# A nanobody against ribosomal protein S24e

The target is protein S24e from Methanomicrobiaceae, a component of the small (30S) ribosomal subunit.

Target sequence: MTTIDINFTKYEESVEMKRKDIEFTLNFEGAIPARKDILDEISLCYGAPQELVALDKLRTVRGKKQANGKARIYPDSQTMKRCEKKPRK

The binder is a nanobody of 119 residues with three recognition loops, CDR1 to CDR3.

Starting sequence: EVKLVESGGGLVQPGGSLRLSCAASGFPVSDAHVGWYRQTPGKQRDLVADINIPGGTAYGDSVKGRFTISRDNTKNTVYLQMNSLKPEDTAVYYCARIQRILGIDYNYWGQGTQVTVSS

Computed backbone of the complex, before any changes:
Amino acid sequence: MTTIDINFTKYEESVEMKRKDIEFTLNFEGAIPARKDILDEISLCYGAPQELVALDKLRTVRGKKQANGKARIYPDSQTMKRCEKKPRK
Amino acid sequence: EVKLVESGGGLVQPGGSLRLSCAASGFPVSDAHVGWYRQTPGKQRDLVADINIPGGTAYGDSVKGRFTISRDNTKNTVYLQMNSLKPEDTAVYYCARIQRILGIDYNYWGQGTQVTVSS
């Protein structure tokens, strides 16, 4: 049985780019959720299409069923393409 | 511990108004997708209105223009203003912290408050 609890911990808007920067934590009792499923939840909670959400690699917490995540939500694909054209650390 | 407590239900005549309150504890309402559902006996709970983290709102077709969801982050409370009430609005109203992951609902529910619209 897989359970997940996602808690959004930070939300900032860039007025210039109308980009939303979010941070969250995941608590889970089974397999870590797939990237697609995390994008679905972000999309639901923030009212944005998945294709406009740039989700960073999750950072698992050693020894715990917990992970930290960051994402950016863009107003349009052109803006996203310009800002996200290189790999992240 | 996540907890949601609804209040403000009651008996009202058709055309009347009520405001429901959902007092939340264990999480900031500004960091969650929160909504109001309603249920009549023998039926599933139907989504009435919700408010997402940035403050965007959505409404069920049968309540658009009559109901307004809002929140007060200082009081950690979500409200449902119900105007022009009709007998078909009679139901138990539930506040929920809404999560749907992998097609599975992980909603946290309040205990509900009864709204009865009757002459």

The site on the target combines strand residues I4 through Y11, helical residues D37, E41, L44, C45 and Y46, and loop residues T2, P33 and G47. Numbering is sequential along each chain.

All structures and binding effects here are computed, not measured. Each design adds one mutation to the parent, the best design so far, and is compared with it.

## R100→Y

Binder R100, in CDR3, hydrogen-bonds through its backbone to target E41. The predicted call on R100→Y is that it reduces binding, so arginine stays. The variant cannot be placed reliably on the target, and a backbone bond alone does not explain why the side chain matters.

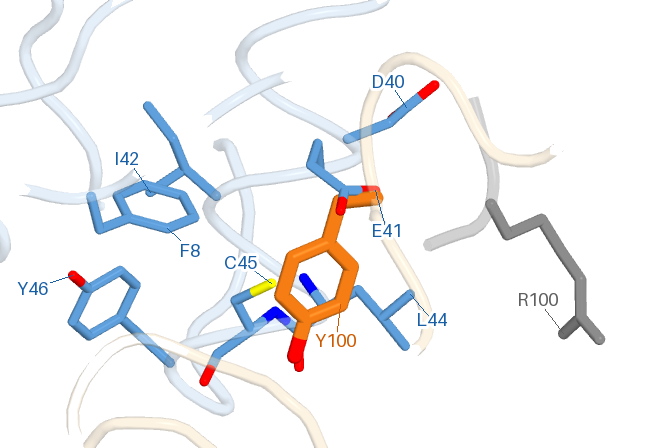
R100→Y laid onto the parent's pose, with the old side chain gray, the new one orange and target residues, including E41, L44 and C45, blue. Each close-up shows one of several predicted models, with close polar atoms joined by dashes; only those that persist from model to model count as bonds in the text.

## H33→L

Binder H33, in CDR1, rests against L44 and C45 of the target helix. The modelled interaction of the H33→L variant gains strength over the parent, and the mutation is carried forward. Leucine touches the same two residues, so the gain probably comes from a better match, with a nonpolar side chain replacing a polar ring on a hydrophobic patch.

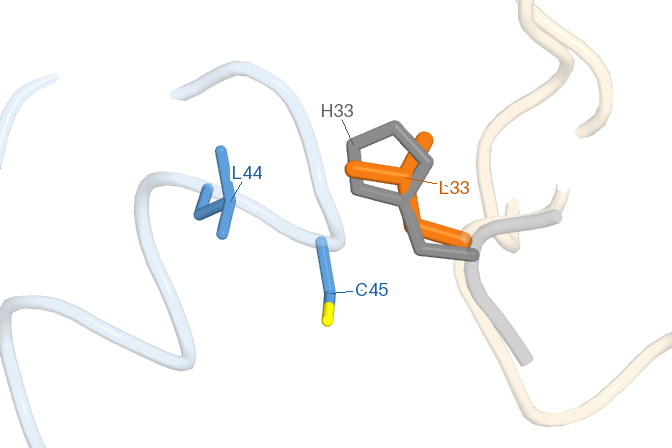
H33→L beside target L44 and C45.

## L33→D

Aspartate now replaces binder L33, which covers target L44 and C45. The prediction classifies this mutant as strongly affinity-reducing, and leucine is retained. No dependable pose emerges. Aspartate is close to leucine in shape, but burying its charge against nonpolar residues would cost hydration with little in return.

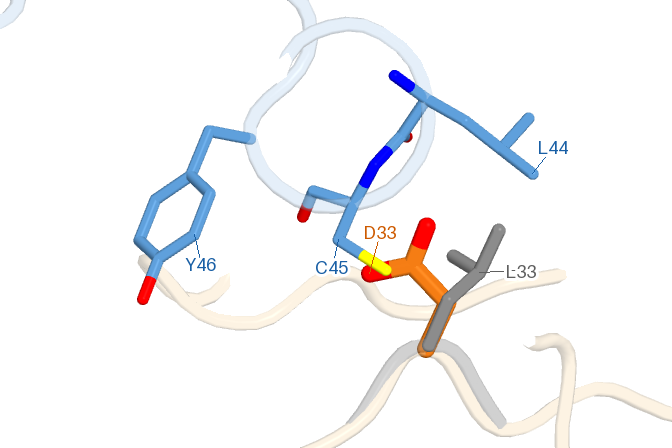
L33→D laid onto the parent's pose, near target L44, C45 and Y46.

## L102→Y

Binder L102, in CDR3, lies against target D37. Variant L102→Y is computationally annotated as sharply affinity-lowering and is set aside. Its position on the target is uncertain, though one possibility is that this edge of the site has no room for an aromatic ring.

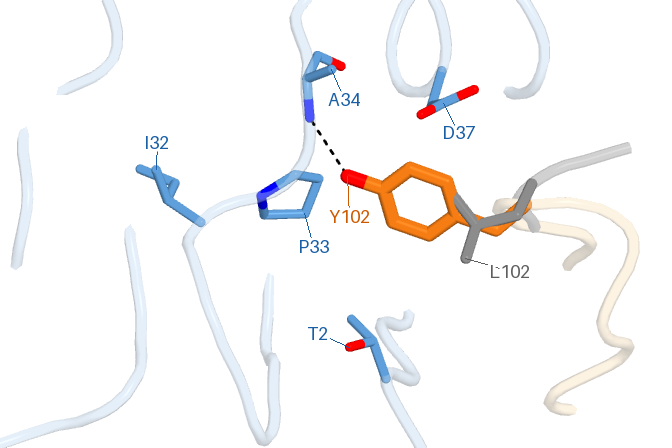
L102→Y near target T2, P33 and D37.

## I53→Y

Binder I53, in CDR2, nestles among target F8, C45 and Y46, and its backbone hydrogen-bonds to that of C45. I53→Y is predicted to make the nanobody bind far worse, so the parent stands. The model yields no trustworthy pose. Isoleucine sits where strand meets helix, a space that may be too tight for tyrosine.

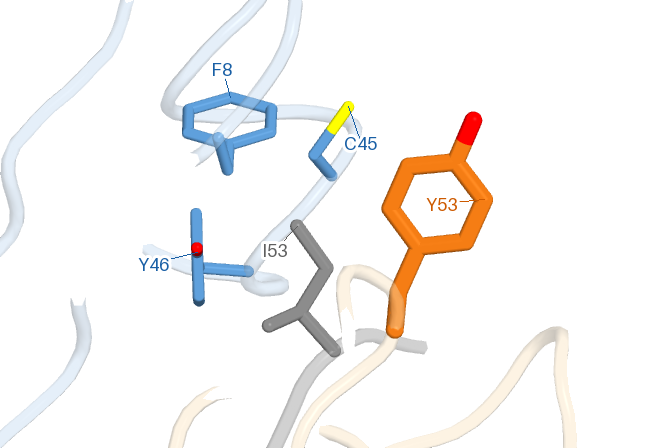
I53→Y with target F8, C45 and Y46.

## D31→L

Binder D31, in CDR1, only grazes target F8. The predicted call on D31→L is that it greatly enhances binding, and this design becomes the parent.

Leucine settles against target F8 and T9. Elsewhere, binder I53 reaches target Y11 and binder Y108 gains packing and a hydrogen bond with target D5, while binder P54 loses contact with target K20. Replacing a charge with hydrocarbon beside a phenyl ring probably improves hydrophobic burial, and the other adjustments may contribute.

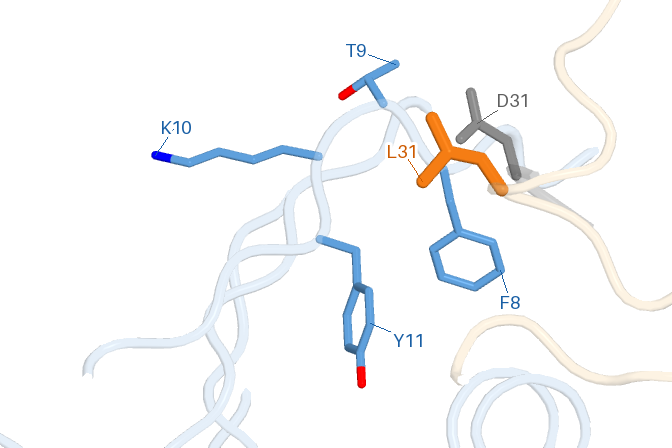
D31→L beside target F8, T9, K10 and Y11.

## R100→K

Lysine preserves the positive charge of binder R100, whose backbone bonds to target E41. The computed interaction keeps about the strength of the parent, which remains in place. The bond survives and K100 meets target L44, while binder Q99, I101 and Y106 gain contacts with target I6, E41 and I4, respectively. Since tyrosine fares worse, a flexible, cationic side chain may suit this position near the acidic E41.

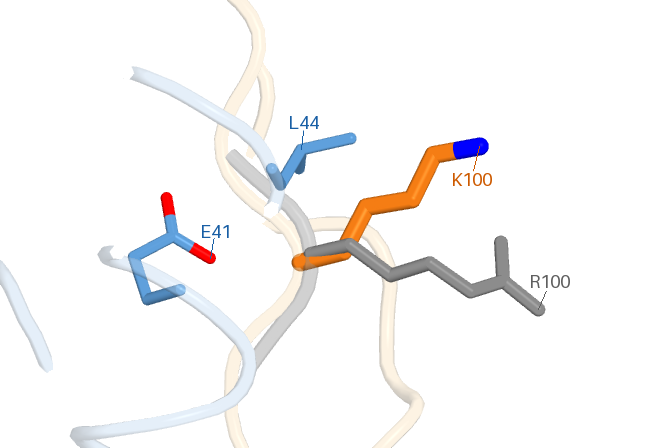
R100→K with target E41 and L44.

## I53→Y again

Tyrosine again replaces binder I53, which now touches target Y11 as well as F8, C45 and Y46. The mutant's predicted class is strongly affinity-reducing, and isoleucine stays. Once more there is no reliable pose, suggesting that the added packing from binder L31 cannot offset a poor fit here.

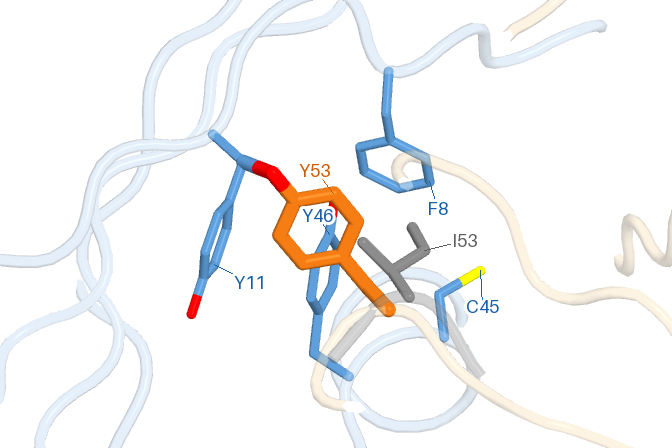
I53→Y among target F8, Y11, C45 and Y46.

## Y108→N

Binder Y108, in CDR3, leans on target D5 and hydrogen-bonds to it. Variant Y108→N is annotated as affinity-preserving in the prediction, and the parent is unchanged. Asparagine makes no lasting target contact, and binder R97 loses its bond to the backbone of target I6. The tyrosine's contacts apparently add little, perhaps because exposed hydrogen bonds compete with water.

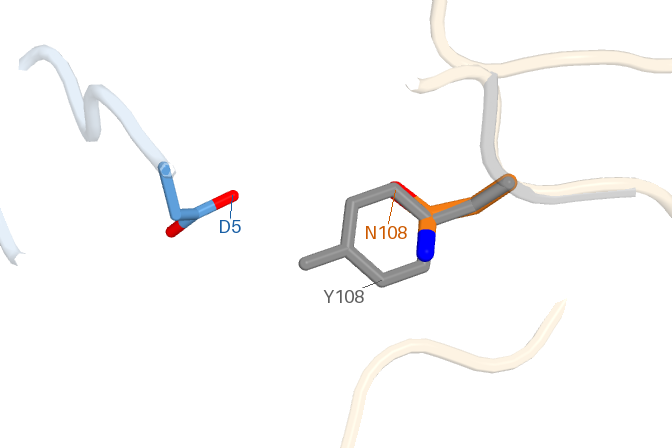
Y108→N near target D5.

## L102→G

Binder L102 now touches target I4 as well as D37, and glycine removes its side chain altogether. L102→G is expected to make the nanobody bind better, and it is carried forward.

Glycine only brushes target D37, but its neighbours gain contacts. Binder Q99 bonds to the backbone of target I4, binder I101 meets target P33, and binder Y106 meets target I4. Less bulk or greater backbone freedom may let CDR3 seat more closely, which would also fit the poor result with tyrosine.

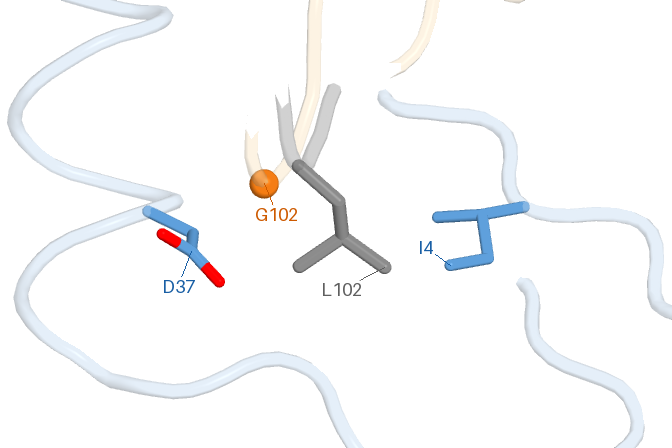
L102→G with target I4 and D37.

## I53→Y revisited

In the new parent, binder I53 still contacts target F8, Y11, C45 and Y46. The predicted call on I53→Y is that it greatly reduces binding, and it is not kept. The pose is again unresolved. The same result in three parents points to a local problem, plausibly the size of the ring.

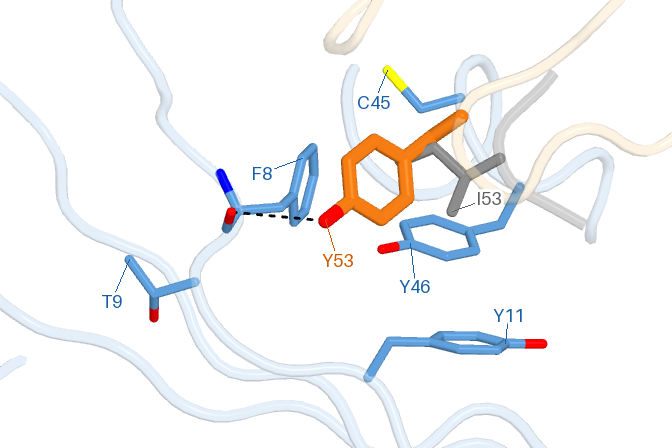
I53→Y near target F8, T9, Y11, C45 and Y46.

## L33→I

Binder L33, against target L44 and C45, is exchanged for its isomer. The modelled interaction loses strength against the parent, so leucine remains. Isoleucine touches the same pair, while binder Y106 gains target T3 and binder P54 loses target Y11. Hydrophobicity alone seems insufficient here, and branching closer to the backbone may fit the helix surface less well.

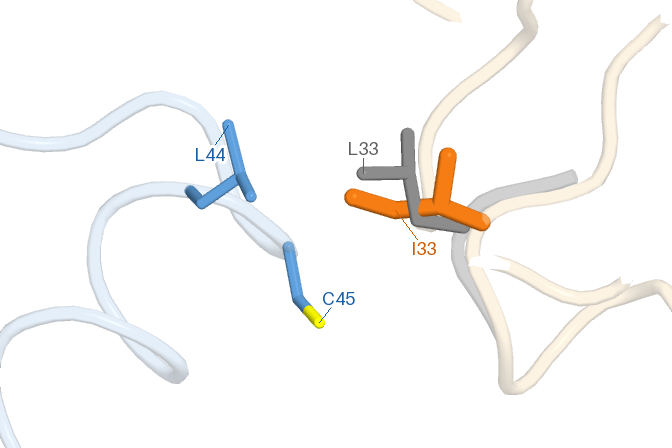
L33→I beside target L44 and C45.

## Q99→Y

Binder Q99, in CDR3, hydrogen-bonds to target D5 and to the backbone of target I4 and I6. The Q99→Y mutant is classified by the prediction as affinity-reducing and is dropped.

Tyrosine bonds to the backbone of all three residues and packs against them and target E41. However, binder R97 loses its salt bridge to target D5, and binder I101 and Y106 part from target P33 and I4, respectively. The large ring appears to make its own contacts at its neighbours' expense.

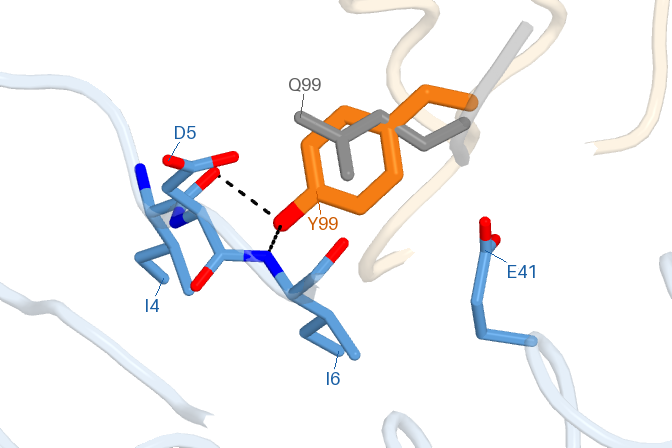
Q99→Y with target I4, D5, I6 and E41.

## A58→R

Binder A58, in CDR2, has no consistent contact with the target. Variant A58→R is computationally annotated as affinity-preserving, and the parent keeps alanine. Even the long arginine only skims target L44, so this position probably lies too far out to matter much.

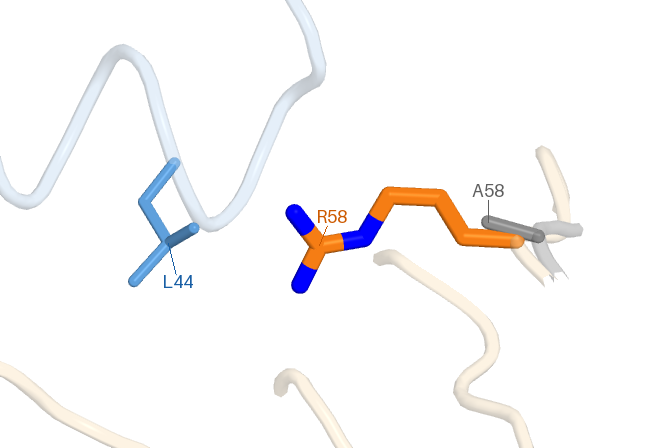
A58→R near target L44.

## R100→K again

Binder R100 still bonds through its backbone to target E41, now with glycine two positions along the loop. R100→K is predicted to make the nanobody bind much as before, and arginine stays. Lysine keeps the backbone bond and adds no contact, consistent with the two basic residues being interchangeable here.

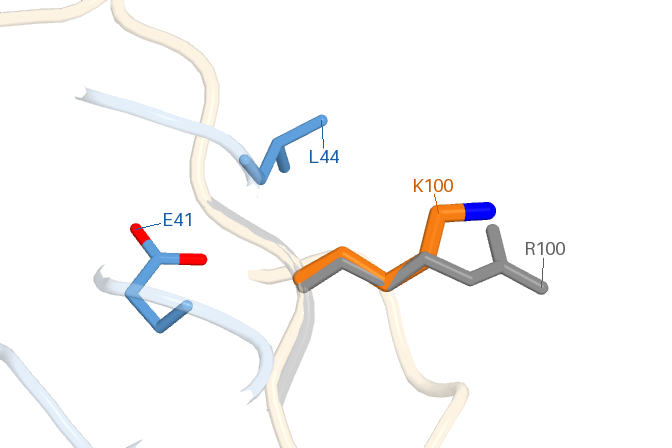
R100→K beside target E41 and L44.

## Q99→V

Valine removes the amide of binder Q99, the residue that hydrogen-bonds to target I4, D5 and I6. The predicted call is that this does little to binding, and the parent stands. Valine lightly touches those residues and target E41, which binder I101 now also contacts. Glutamine's bonds seem dispensable, or are offset by this packing, and the position appears to tolerate a smaller residue better than a larger one.

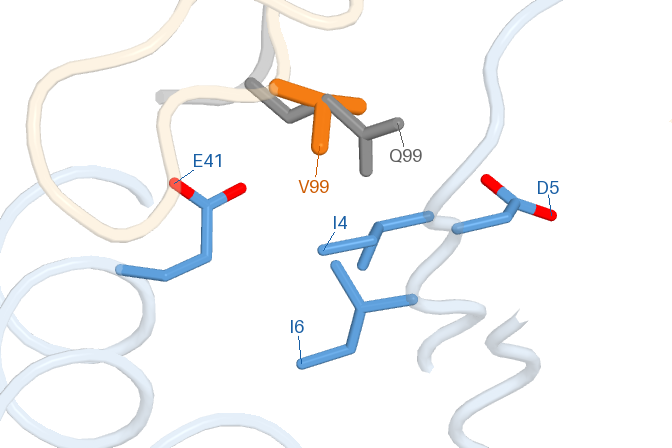
Q99→V with target I4, D5, I6 and E41.

## I104→G

Binder I104, in CDR3, makes no persistent contact with the target. The computed interaction of the I104→G variant keeps roughly the parent's strength, and the mutation is not adopted.

Glycine also stays clear of the target, but nearby contacts shift. Binder R100 meets target L44, and binder I101 trades target I6 for D37 and a backbone bond to E41. Binder Q99 loses its bond to target I4. These changes may roughly cancel.

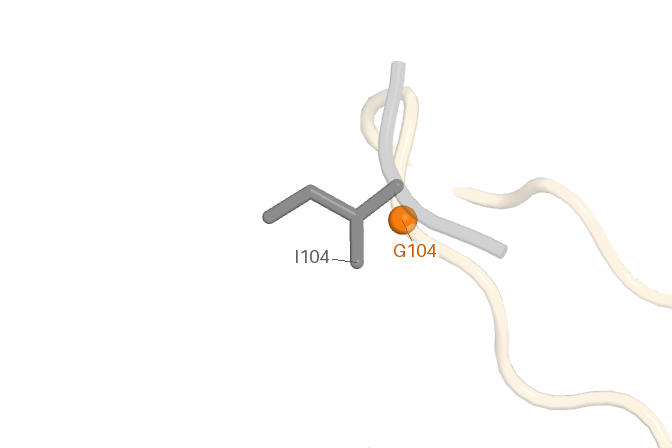
I104→G, with no target residue close enough to be drawn.

## I53→F

Phenylalanine, which is tyrosine without the hydroxyl, replaces binder I53 amid target F8, Y11, C45 and Y46. The predicted classification is strongly affinity-reducing, so isoleucine is retained.

The new residue keeps target F8, C45 and Y46 and the backbone bond, but neither it nor binder P54 touches target Y11. Binder Q99 also loses its bond to target I4, and binder I101 its contact with target P33. Aromatic bulk, more than the hydroxyl, is thus the likely difficulty, perhaps because it shifts the whole nanobody.

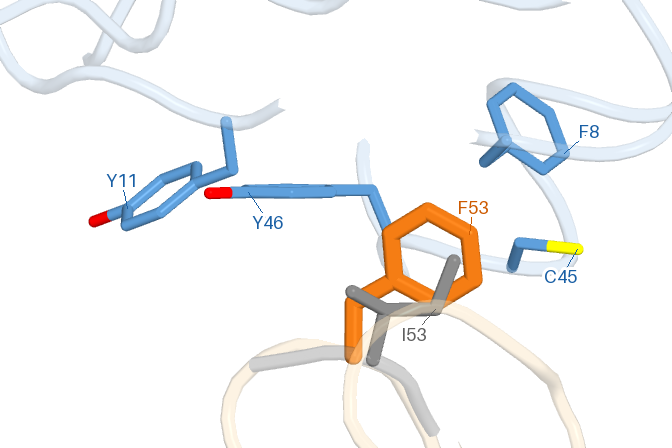
I53→F among target F8, Y11, C45 and Y46.

## Y108→K

Lysine brings a positive charge in place of binder Y108, which touches and hydrogen-bonds to the acidic target D5. The variant is annotated as affinity-preserving in the prediction, leaving the parent as it is. Lysine scarcely reaches D5 and forms no salt bridge. Binder Q99 exchanges its bonds to target I4 and D5 for packing against I6 and E41. As with asparagine, the result suggests a permissive position.

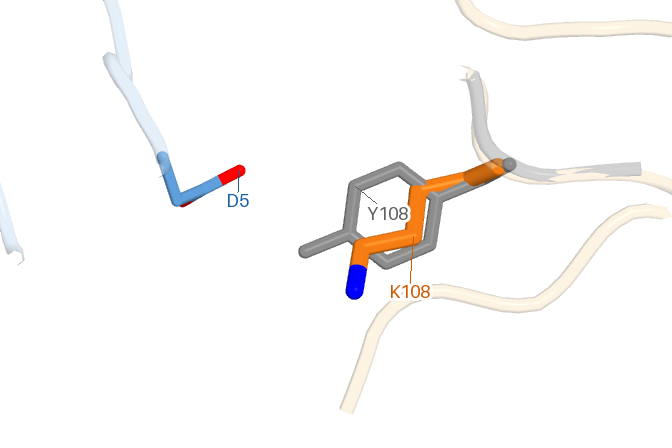
Y108→K near target D5.

## The resulting design

The best design overall carries D31→L, H33→L and L102→G. It is predicted to bind far better than the starting nanobody, and its interface is modelled with confidence.

Final sequence: EVKLVESGGGLVQPGGSLRLSCAASGFPVSLALVGWYRQTPGKQRDLVADINIPGGTAYGDSVKGRFTISRDNTKNTVYLQMNSLKPEDTAVYYCARIQRIGGIDYNYWGQGTQVTVSS

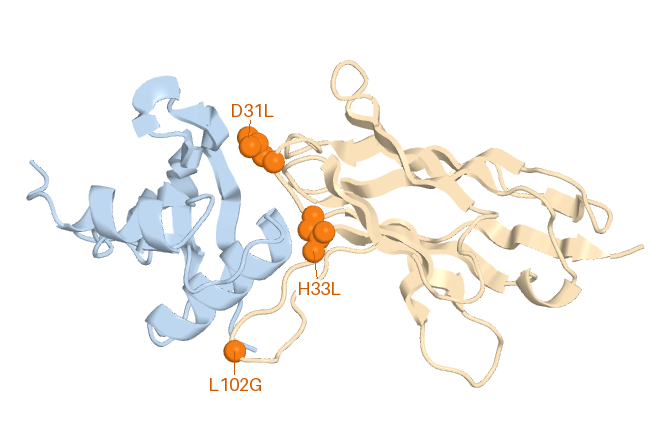
The whole final complex, with the target pale blue, the binder pale orange and the side chains that differ from the start as orange spheres.

## What this target wants from a binder

The predictions favor aliphatic side chains of the appropriate shape on the target's hydrophobic surface. Binder L31 covers target F8 and T9, and binder L33 covers target L44 and C45. Binder I53 fits among target F8, Y11, C45 and Y46, with binder P54 alongside.

In CDR3, the favored design keeps R97 paired with target D5 and I101 against target I4, I6 and P33, although neither is tested by mutation. The predictions prefer arginine or lysine to tyrosine at binder position 100, and glycine to either larger residue tried at 102. Position 99 accepts glutamine or valine, and positions 58, 104 and 108 are indifferent to the substitutions tried.

The changes to avoid in the binder are aromatic rings at 53, aspartate at 31 or 33, isoleucine in place of leucine at 33, and tyrosine at 99, 100 or 102. Across these designs, predicted affinity appears to depend more on how well a side chain fits than on how many contacts it makes.